# Fitting a nanobody to lambda protein D

The starting design is a nanobody that rests against the strands and nearby loops of its target, bacteriophage lambda head decoration protein D. Every structure and every effect on binding described here comes from a prediction model and its assessment of the interface, not from experiment.

Target sequence: MPENLQTNHGQFQNDNLFAGLVADVVTDSVTVKSGENLVRGTVVGLDTNNEAVAVDSANTDGSEEPFGVLAGDVDATNEALPGAVYLTGEFNEEKLTFGGSDAAADHYISLRDKGIFLKTNISAD

Starting nanobody: QVQLVESGGGLVQPGGSLRLSCVASGFTSSDYLMNWFRQAPGKEREFVAGVFGLSGTTYYADSVKGRFTVSRDDAKNTVYLQMNSLKPEDTGVYYCKREEVFSGFDLWGQGTQVTVSS

Folding the sequences together gives this model.
């Protein structure tokens, strides 16, 4: 008789509870602040006016906390422009850009709490 | 297979109106930030207007606020740019762009010419 995988696992059921947990990156749009020139993969925070800048833990206007990850390049040097952002997902932390002297470690917990999971590139080979 | 096709450009007198269409194929445009850009001869492309997602949040360059309206018909997978009170400085090639989300490549249409004669 074929063995039932659910029986062997005891606590694990094939009930589709985890369906959809892998699927979709949630996206949103933001206004990128005038004067900013941001690249895809920049972690952005929102300032007092809800305008996006590169997240910087040294800021005190709300943009010290991450909001999302910029999905494409946005050159707002001369005028504020809209940009698409990821609100969730799994990202290679080596491909992310932060403001100031910040790094992934400065935002790891707050990003995770938002559903943004940073992965290291452990498999270098 | 994935493409954007603009239409509706033409010659118009100052103060006139045009409606541009951007038909999306191979993807659902309401899942994306969809932007209009324009390029005058000898100049860089500049942002004009955009619309995001099912919410329909809209964005406008300062130079077009109050004159242009971006909108969408989801049944036709089409983004529109209604351009009113047209000025000679609105002359240029208008491009539809899907902002990057999943690929490393911008998606642009071929453009449609708008000429506002003085």
């Amino acid at each position: 008789m074929p063995e039932n995988l659910q029986t062997n696992h005891g606590q694990f059921q094939n009930d589709n509870l985890f369906a959809g947990l892998v699927a979709d990156v949630v996206t949103d749009s933001v206004t990128v602040k005038s004067g900013e020139n941001l690249v895809r993969g920049t972690v952005v925070g929102l300032d007092t006016n809800n305008e996006a800048v590169a997240v910087d833990s040294a800021n005190t206007d709300g943009s010290e906390e991450p909001f999302g990850v910029l999905a494409g390049d946005v050159d707002a040097t001369n005028e504020a422009l809209p940009g698409a952002v990821y609100l969730t997902g799994e990202f290679n932390e080596e491909k992310l850009t932060f403001g100031g002297s910040d790094a992934a470690a400065d935002h790891y917990i707050s990003l995770r709490d938002k559903g943004i999971f940073l992965k290291t590139n452990i498999s270098a080979d | 297979q994935v493409q954007l096709v603009e239409s509706g450009g033409g010659l118009v007198q100052p103060g006139g109106s045009l409606r541009l269409s951007c038909v999306a194929s191979g993807f659902t445009s309401s899942d994306y930030l969809m932007n209009w850009f324009r390029q005058a001869p000898g100049k860089e492309r500049e942002f004009v207007a955009g619309v995001f997602g099912l919410s329909g949040t809209t964005y406008y360059a300062d130079s077009v606020k109050g004159r242009f309206t971006v909108s969408r018909d989801d049944a036709k997978n089409t983004v529109y740019l209604q351009m009113n009170s047209l000025k000679p400085e609105d002359t240029g090639v208008y491009y539809c762009k899907r902002e990057e989300v999943f690929s490393g490549f911008d998606l642009w249409g071929q453009g449609t010419q708008v000429t506002v004669s003085s």

Numbering runs sequentially along each chain, without an antibody scheme. The binder uses all three of its variable loops, the CDRs. Leu33 in CDR1 covers target Pro82 to Ala84, while Phe52 and Tyr59 in CDR2 gather around target Ser29. In CDR3, Glu100 forms a salt bridge with target Arg40, Val101 makes a backbone hydrogen bond to target Tyr86, and Phe102 meets target Val25. Framework Phe47 lies against target Leu81 and Pro82.

## The loops along the target's strands

What do p.Ser30Asn and p.Ser55Thr do, given that neither binder serine keeps steady contact with the target? Predicted binding is greatly reduced, and the mutant cannot be placed reliably. The contacts offer no explanation.

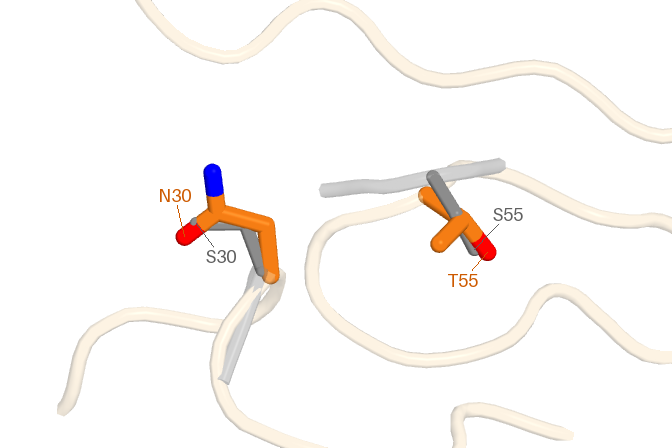
The p.Ser30Asn and p.Ser55Thr mutant is overlaid on the starting pose, with old side chains gray and new ones orange; target residues, blue in close-ups, are too distant to appear. Throughout, dashed lines are the polar contacts of just the one model drawn; the description keeps to bonds found in a majority of the models.

Binder Leu33 touches target Pro82, Gly83 and Ala84, and binder Phe52 touches target Asp28 and Ser29. How do p.Leu33Tyr and p.Phe52Pro fare? The modelled interface deteriorates sharply, leaving no dependable pose. Tyrosine may crowd leucine's site, while proline removes an aromatic surface and constrains the backbone.

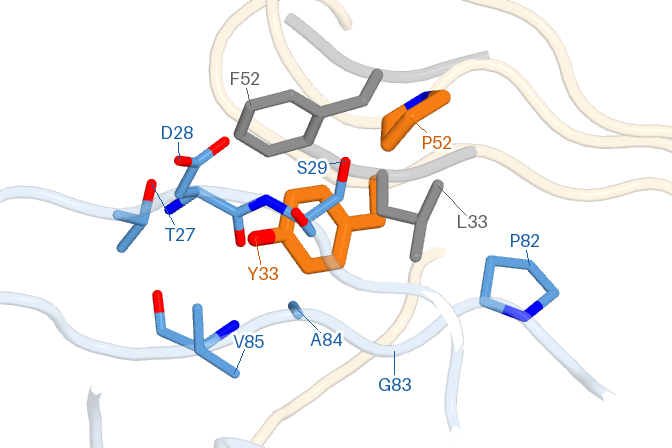
Here p.Leu33Tyr and p.Phe52Pro are overlaid on the starting pose beside target Thr27 to Ser29 and Pro82 to Val85.

What about p.Asp31Asn and p.Phe102Leu, where the aspartate grazes target Thr27 and the phenylalanine rests on target Val25? This mutant is far inferior by the score. Its placement is uncertain, so the contacts cannot show whether the lost charge or the lost ring matters.

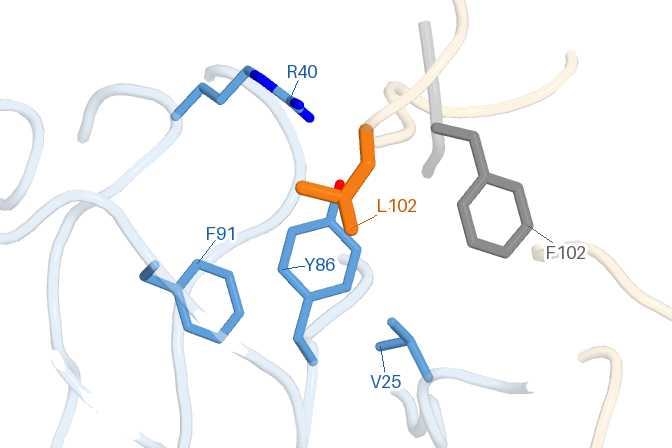
An overlay on the starting pose shows p.Phe102Leu with target Val25, Arg40, Tyr86 and Phe91.

And if p.Phe102Leu comes with p.Gly53Ser, at a glycine with no lasting target contact? Predicted binding is greatly improved, and this mutant becomes the working design, on which further substitutions are made.

The pose shifts, with binder Leu102 still on target Val25. Binder Asp31 now nestles against target Thr27 and hydrogen-bonds to it. Binder Phe47 gains a backbone hydrogen bond to target Glu79, and binder Asp62 no longer sits near that like charge. Ser53 has no steady target contact but may reshape CDR2, although neither substitution is tested alone.

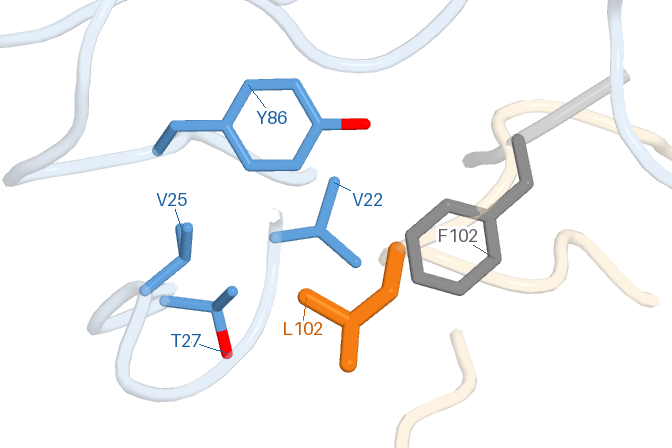
Target Val22, Val25, Thr27 and Tyr86 accompany p.Phe102Leu, with the earlier binder laid onto the mutant's pose.

## CDR3 and the surface around target Thr27

Binder Glu99 hydrogen-bonds to the backbone of target Gly72, and binder Ser103 brushes target Arg40 and Tyr86. What follows from p.Glu99Ile and p.Ser103Tyr? Predicted binding is essentially unchanged, so neither is kept. Ile99 has no steady partner, while Tyr103 reaches target Phe12; the loss and gain may cancel.

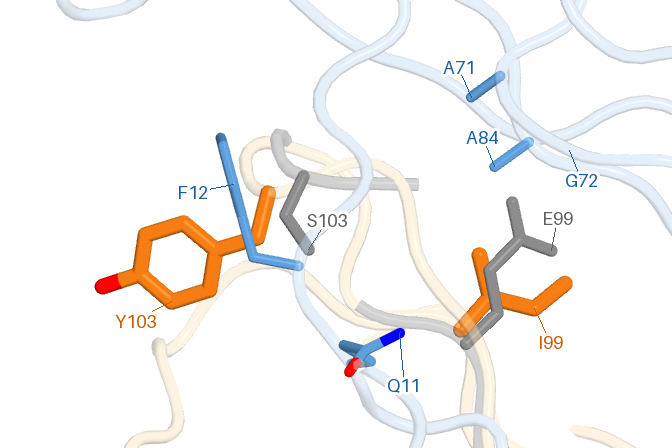
Both p.Glu99Ile and p.Ser103Tyr appear with target Gln11, Phe12, Ala71, Gly72 and Ala84.

What happens with p.Asp31Ile and p.Thr57Asn, which replace a hydrogen-bond partner of target Thr27 and a light contact with target Ser29? The mutant scores about the same, and the working design stays. Ile31 only grazes Thr27, and Asn57 skims target Asp28 and Ser29. This suggests that the aspartate's hydrogen bond is dispensable.

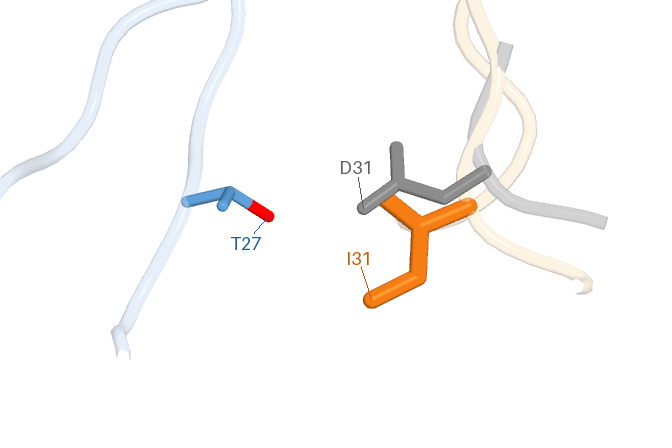
The substitution p.Asp31Ile is shown beside target Thr27.

Binder Val101 lies against target Thr27 and Ala84, with a backbone bond to target Tyr86. How does p.Val101Tyr fare alongside p.Asp31Tyr, which also replaces a Thr27 contact? The pair is predicted to weaken binding greatly. Tyr101 keeps valine's contacts, but Tyr31 bonds to the backbone of target Gln6, the pose shifts, and binder Leu102 leaves target Val25. Either large ring may be displacing the nanobody.

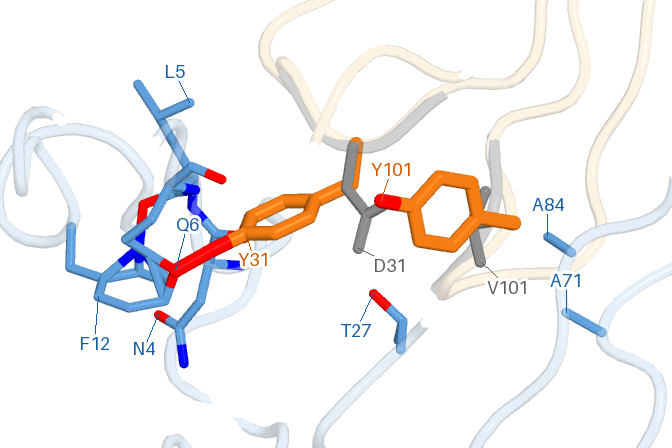
With the earlier binder laid onto the mutant's pose, p.Asp31Tyr and p.Val101Tyr appear near target Gln6, Phe12, Thr27 and Ala84.

What do p.Ser103Pro and p.Phe105Asn do, when the serine only brushes target Arg40 and Tyr86 and the phenylalanine has no steady partner? They are predicted to destabilize the complex severely, and no reliable pose emerges. A constrained backbone or a missing aromatic group could alter the shape of CDR3.

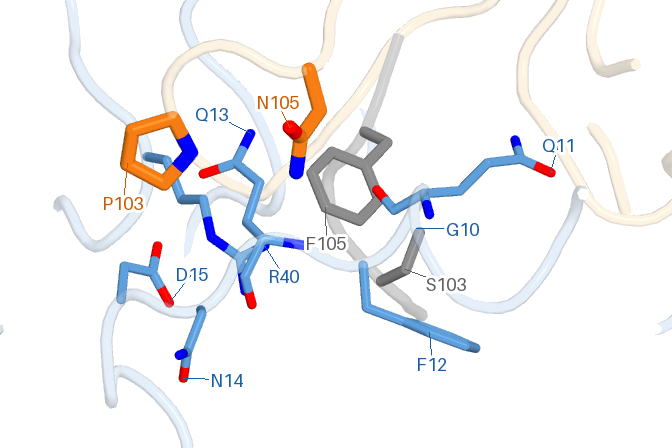
Overlaid on the working pose, p.Ser103Pro and p.Phe105Asn lie near target Gly10 to Asp15 and Arg40.

How about p.Gly26Leu, at a position without steady contact, plus p.Val101Met, at the valine on target Thr27 and Ala84? The modelled interface deteriorates markedly. Met101 additionally presses on target Ala71 and Tyr86, yet binder Asp31 and Leu102 lose their packing against target Thr27 and Val25. A longer side chain here may gain contacts at its neighbours' expense, though Leu26 could also contribute.

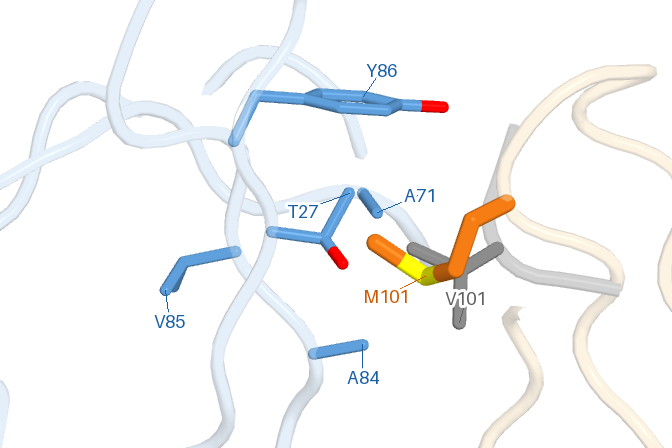
Target Thr27, Ala71 and Ala84 to Tyr86 surround p.Val101Met.

## CDR2 and the rim of the interface

Binder Tyr59 hydrogen-bonds to target Ser29 and leans on both it and Pro82, while binder Gly104 skims target Arg40, Ala71 and Tyr86. What comes of p.Tyr59Asp with p.Gly104Arg? Predicted binding falls steeply, with no trustworthy placement. Aspartate probably cannot span tyrosine's two contacts, and arginine may be crowded or repelled near Arg40.

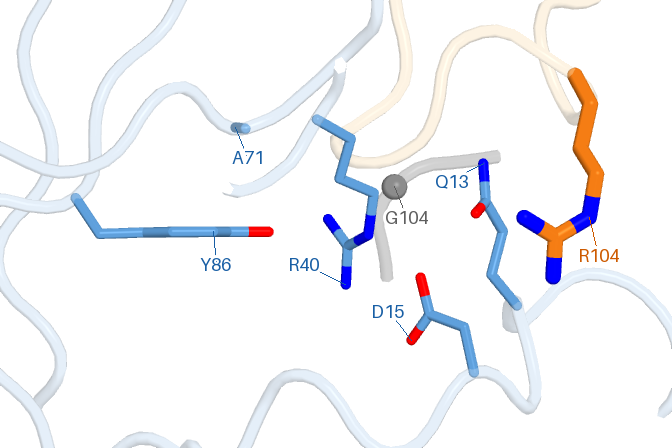
An overlay on the working pose places p.Gly104Arg among target Gln13, Asp15, Arg40, Ala71 and Tyr86.

Binder Thr28 has no steady contact, whereas binder Phe52 spans target Thr27 to Ser29. Where do p.Thr28Ser and p.Phe52Ile lead? The mutant is far inferior by the score and has no dependable pose. Branched isoleucine plausibly covers this strand less well than a flat ring, though its effect is not isolated.

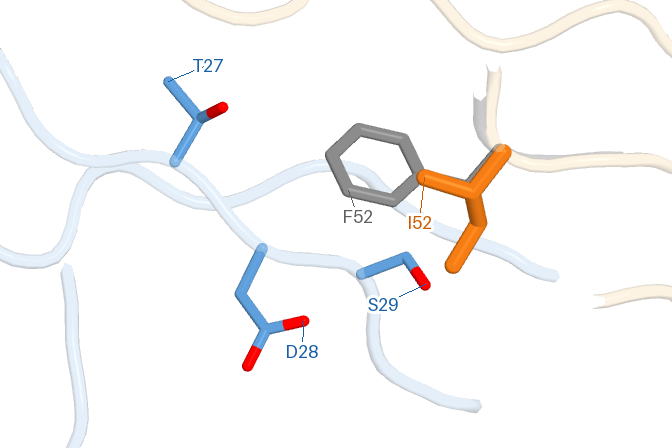
Here p.Phe52Ile is overlaid on the working pose beside target Thr27, Asp28 and Ser29.

What is the effect of p.Gly26Ser and p.Phe27Leu, at two CDR1 positions without steady target contact? Predicted binding is about unchanged, and neither is carried forward. The new residues also make no lasting contact, which may explain the tolerance.

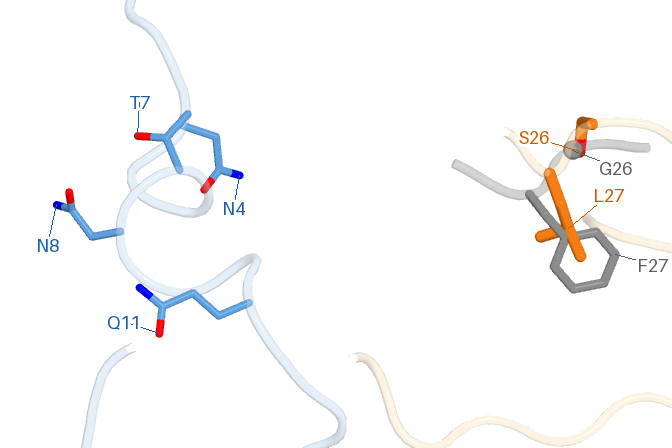
Target Asn4, Thr7, Asn8 and Gln11 are drawn with p.Gly26Ser and p.Phe27Leu.

Binder Thr57 lightly touches target Ser29, and binder Phe105 has no consistent partner. How do p.Thr57Gly and p.Phe105Tyr perform? They are predicted to weaken binding severely, leaving the placement uncertain. These sparse contacts do not account for so large an effect.

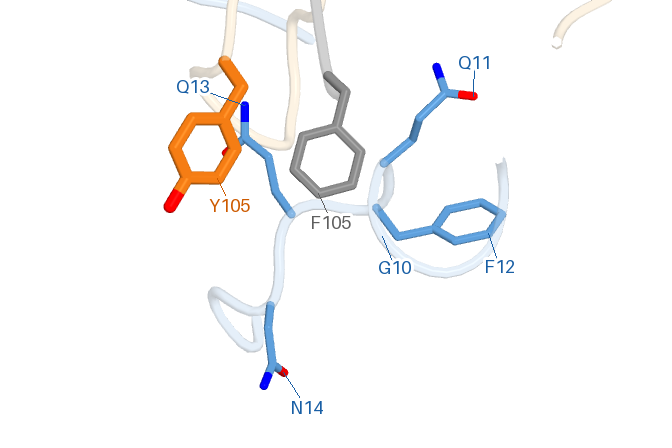
The working pose carries an overlay of p.Phe105Tyr near target Gly10 to Asn14.

## Around target Ala71 and Tyr86

What if p.Asp31Ser replaces the aspartate bonded to target Thr27, and p.Gly104Glu replaces the glycine skimming target Arg40, Ala71 and Tyr86? The modelled interface deteriorates greatly, and no pose is convincing. Mutants with either charge at binder position 104 fare badly, suggesting a need for glycine's small size or flexibility, although each carries a second substitution.

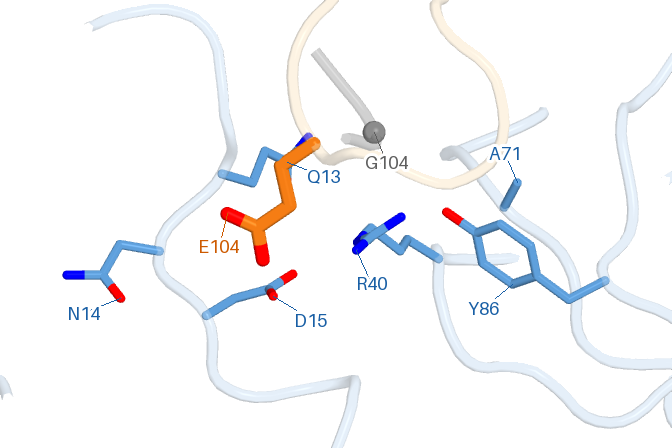
Overlaid on the working pose, p.Gly104Glu appears with target Gln13 to Asp15, Arg40, Ala71 and Tyr86.

Binder Ser30 has no steady contact, while binder Glu99 bonds to the backbone of target Gly72. What do p.Ser30Asn and p.Glu99Leu bring? They are predicted to strengthen binding, and both enter the working design. Leu99 settles against target Ala71 and Gly72, while Asn30 finds no steady partner. Nonpolar packing on these small residues is the likelier cause, though it is not isolated. Shape may matter too, since isoleucine at 99 makes no such contact in the earlier mutant.

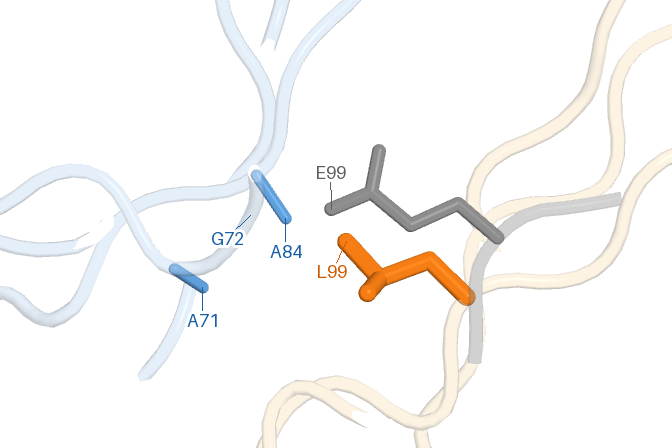
The substitution p.Glu99Leu is shown with target Ala71, Gly72 and Ala84.

Binder Val101 now rests on target Thr27, Ala84 and Tyr86, and binder Ser103 still brushes target Arg40 and Tyr86. How do p.Val101Leu and p.Ser103Arg compare? Predicted binding is reduced, so the working design stays. Arg103 reaches target Phe12, but Leu101, while keeping its backbone bond, packs only against Thr27. The pose shifts, and binder Asp31 and Leu102 lose their hold on target Thr27 and Val25. Extra bulk at 101 may again be responsible.

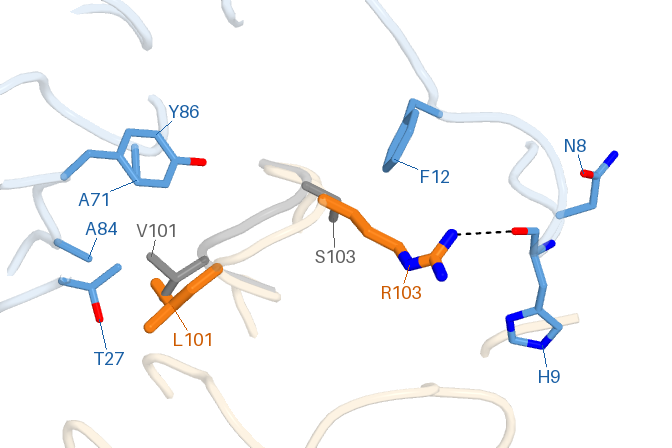
Both p.Val101Leu and p.Ser103Arg are drawn with target residues including Phe12, Thr27, Ala84 and Tyr86.

## The interface as a whole

The best design carries p.Ser30Asn, p.Gly53Ser, p.Glu99Leu and p.Phe102Leu. It is far superior to the start by the score, and its interface is confidently predicted.

Final nanobody: QVQLVESGGGLVQPGGSLRLSCVASGFTSNDYLMNWFRQAPGKEREFVAGVFSLSGTTYYADSVKGRFTVSRDDAKNTVYLQMNSLKPEDTGVYYCKRLEVLSGFDLWGQGTQVTVSS

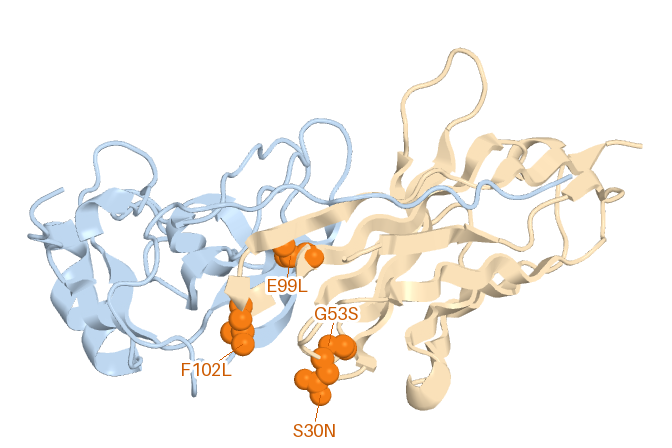
The whole final complex shows the target in pale blue and the binder in pale orange, with side chains that differ from the start as orange spheres.

The predictions favor aromatic side chains along the target's strands: binder Phe52 across target Thr27 to Ser29, Tyr59 bridging target Ser29 and Pro82, and Phe47 on target Leu81 and Pro82. Binder Leu33, Asn35 and Phe37 complete that last patch, and Asp31 adds an apparently optional bond to target Thr27.

In CDR3 they favor moderately sized aliphatic residues: Leu99 on target Ala71 and Gly72, Val101 among target Thr27, Ala84 and Tyr86, and Leu102 on target Val25. The latter two also make backbone hydrogen bonds to Tyr86, while binder Phe105 meets target Phe12. Ser53 is worth keeping with Leu102, as their predicted benefit comes together.

Because every substitution comes paired, the warnings are inferences. The predictions disfavor enlarging binder Leu33, Val101 or Gly104, removing the rings at binder positions 52 and 59, and placing proline at 52 or 103. They also give little reward for a new contact that comes at the cost of established ones.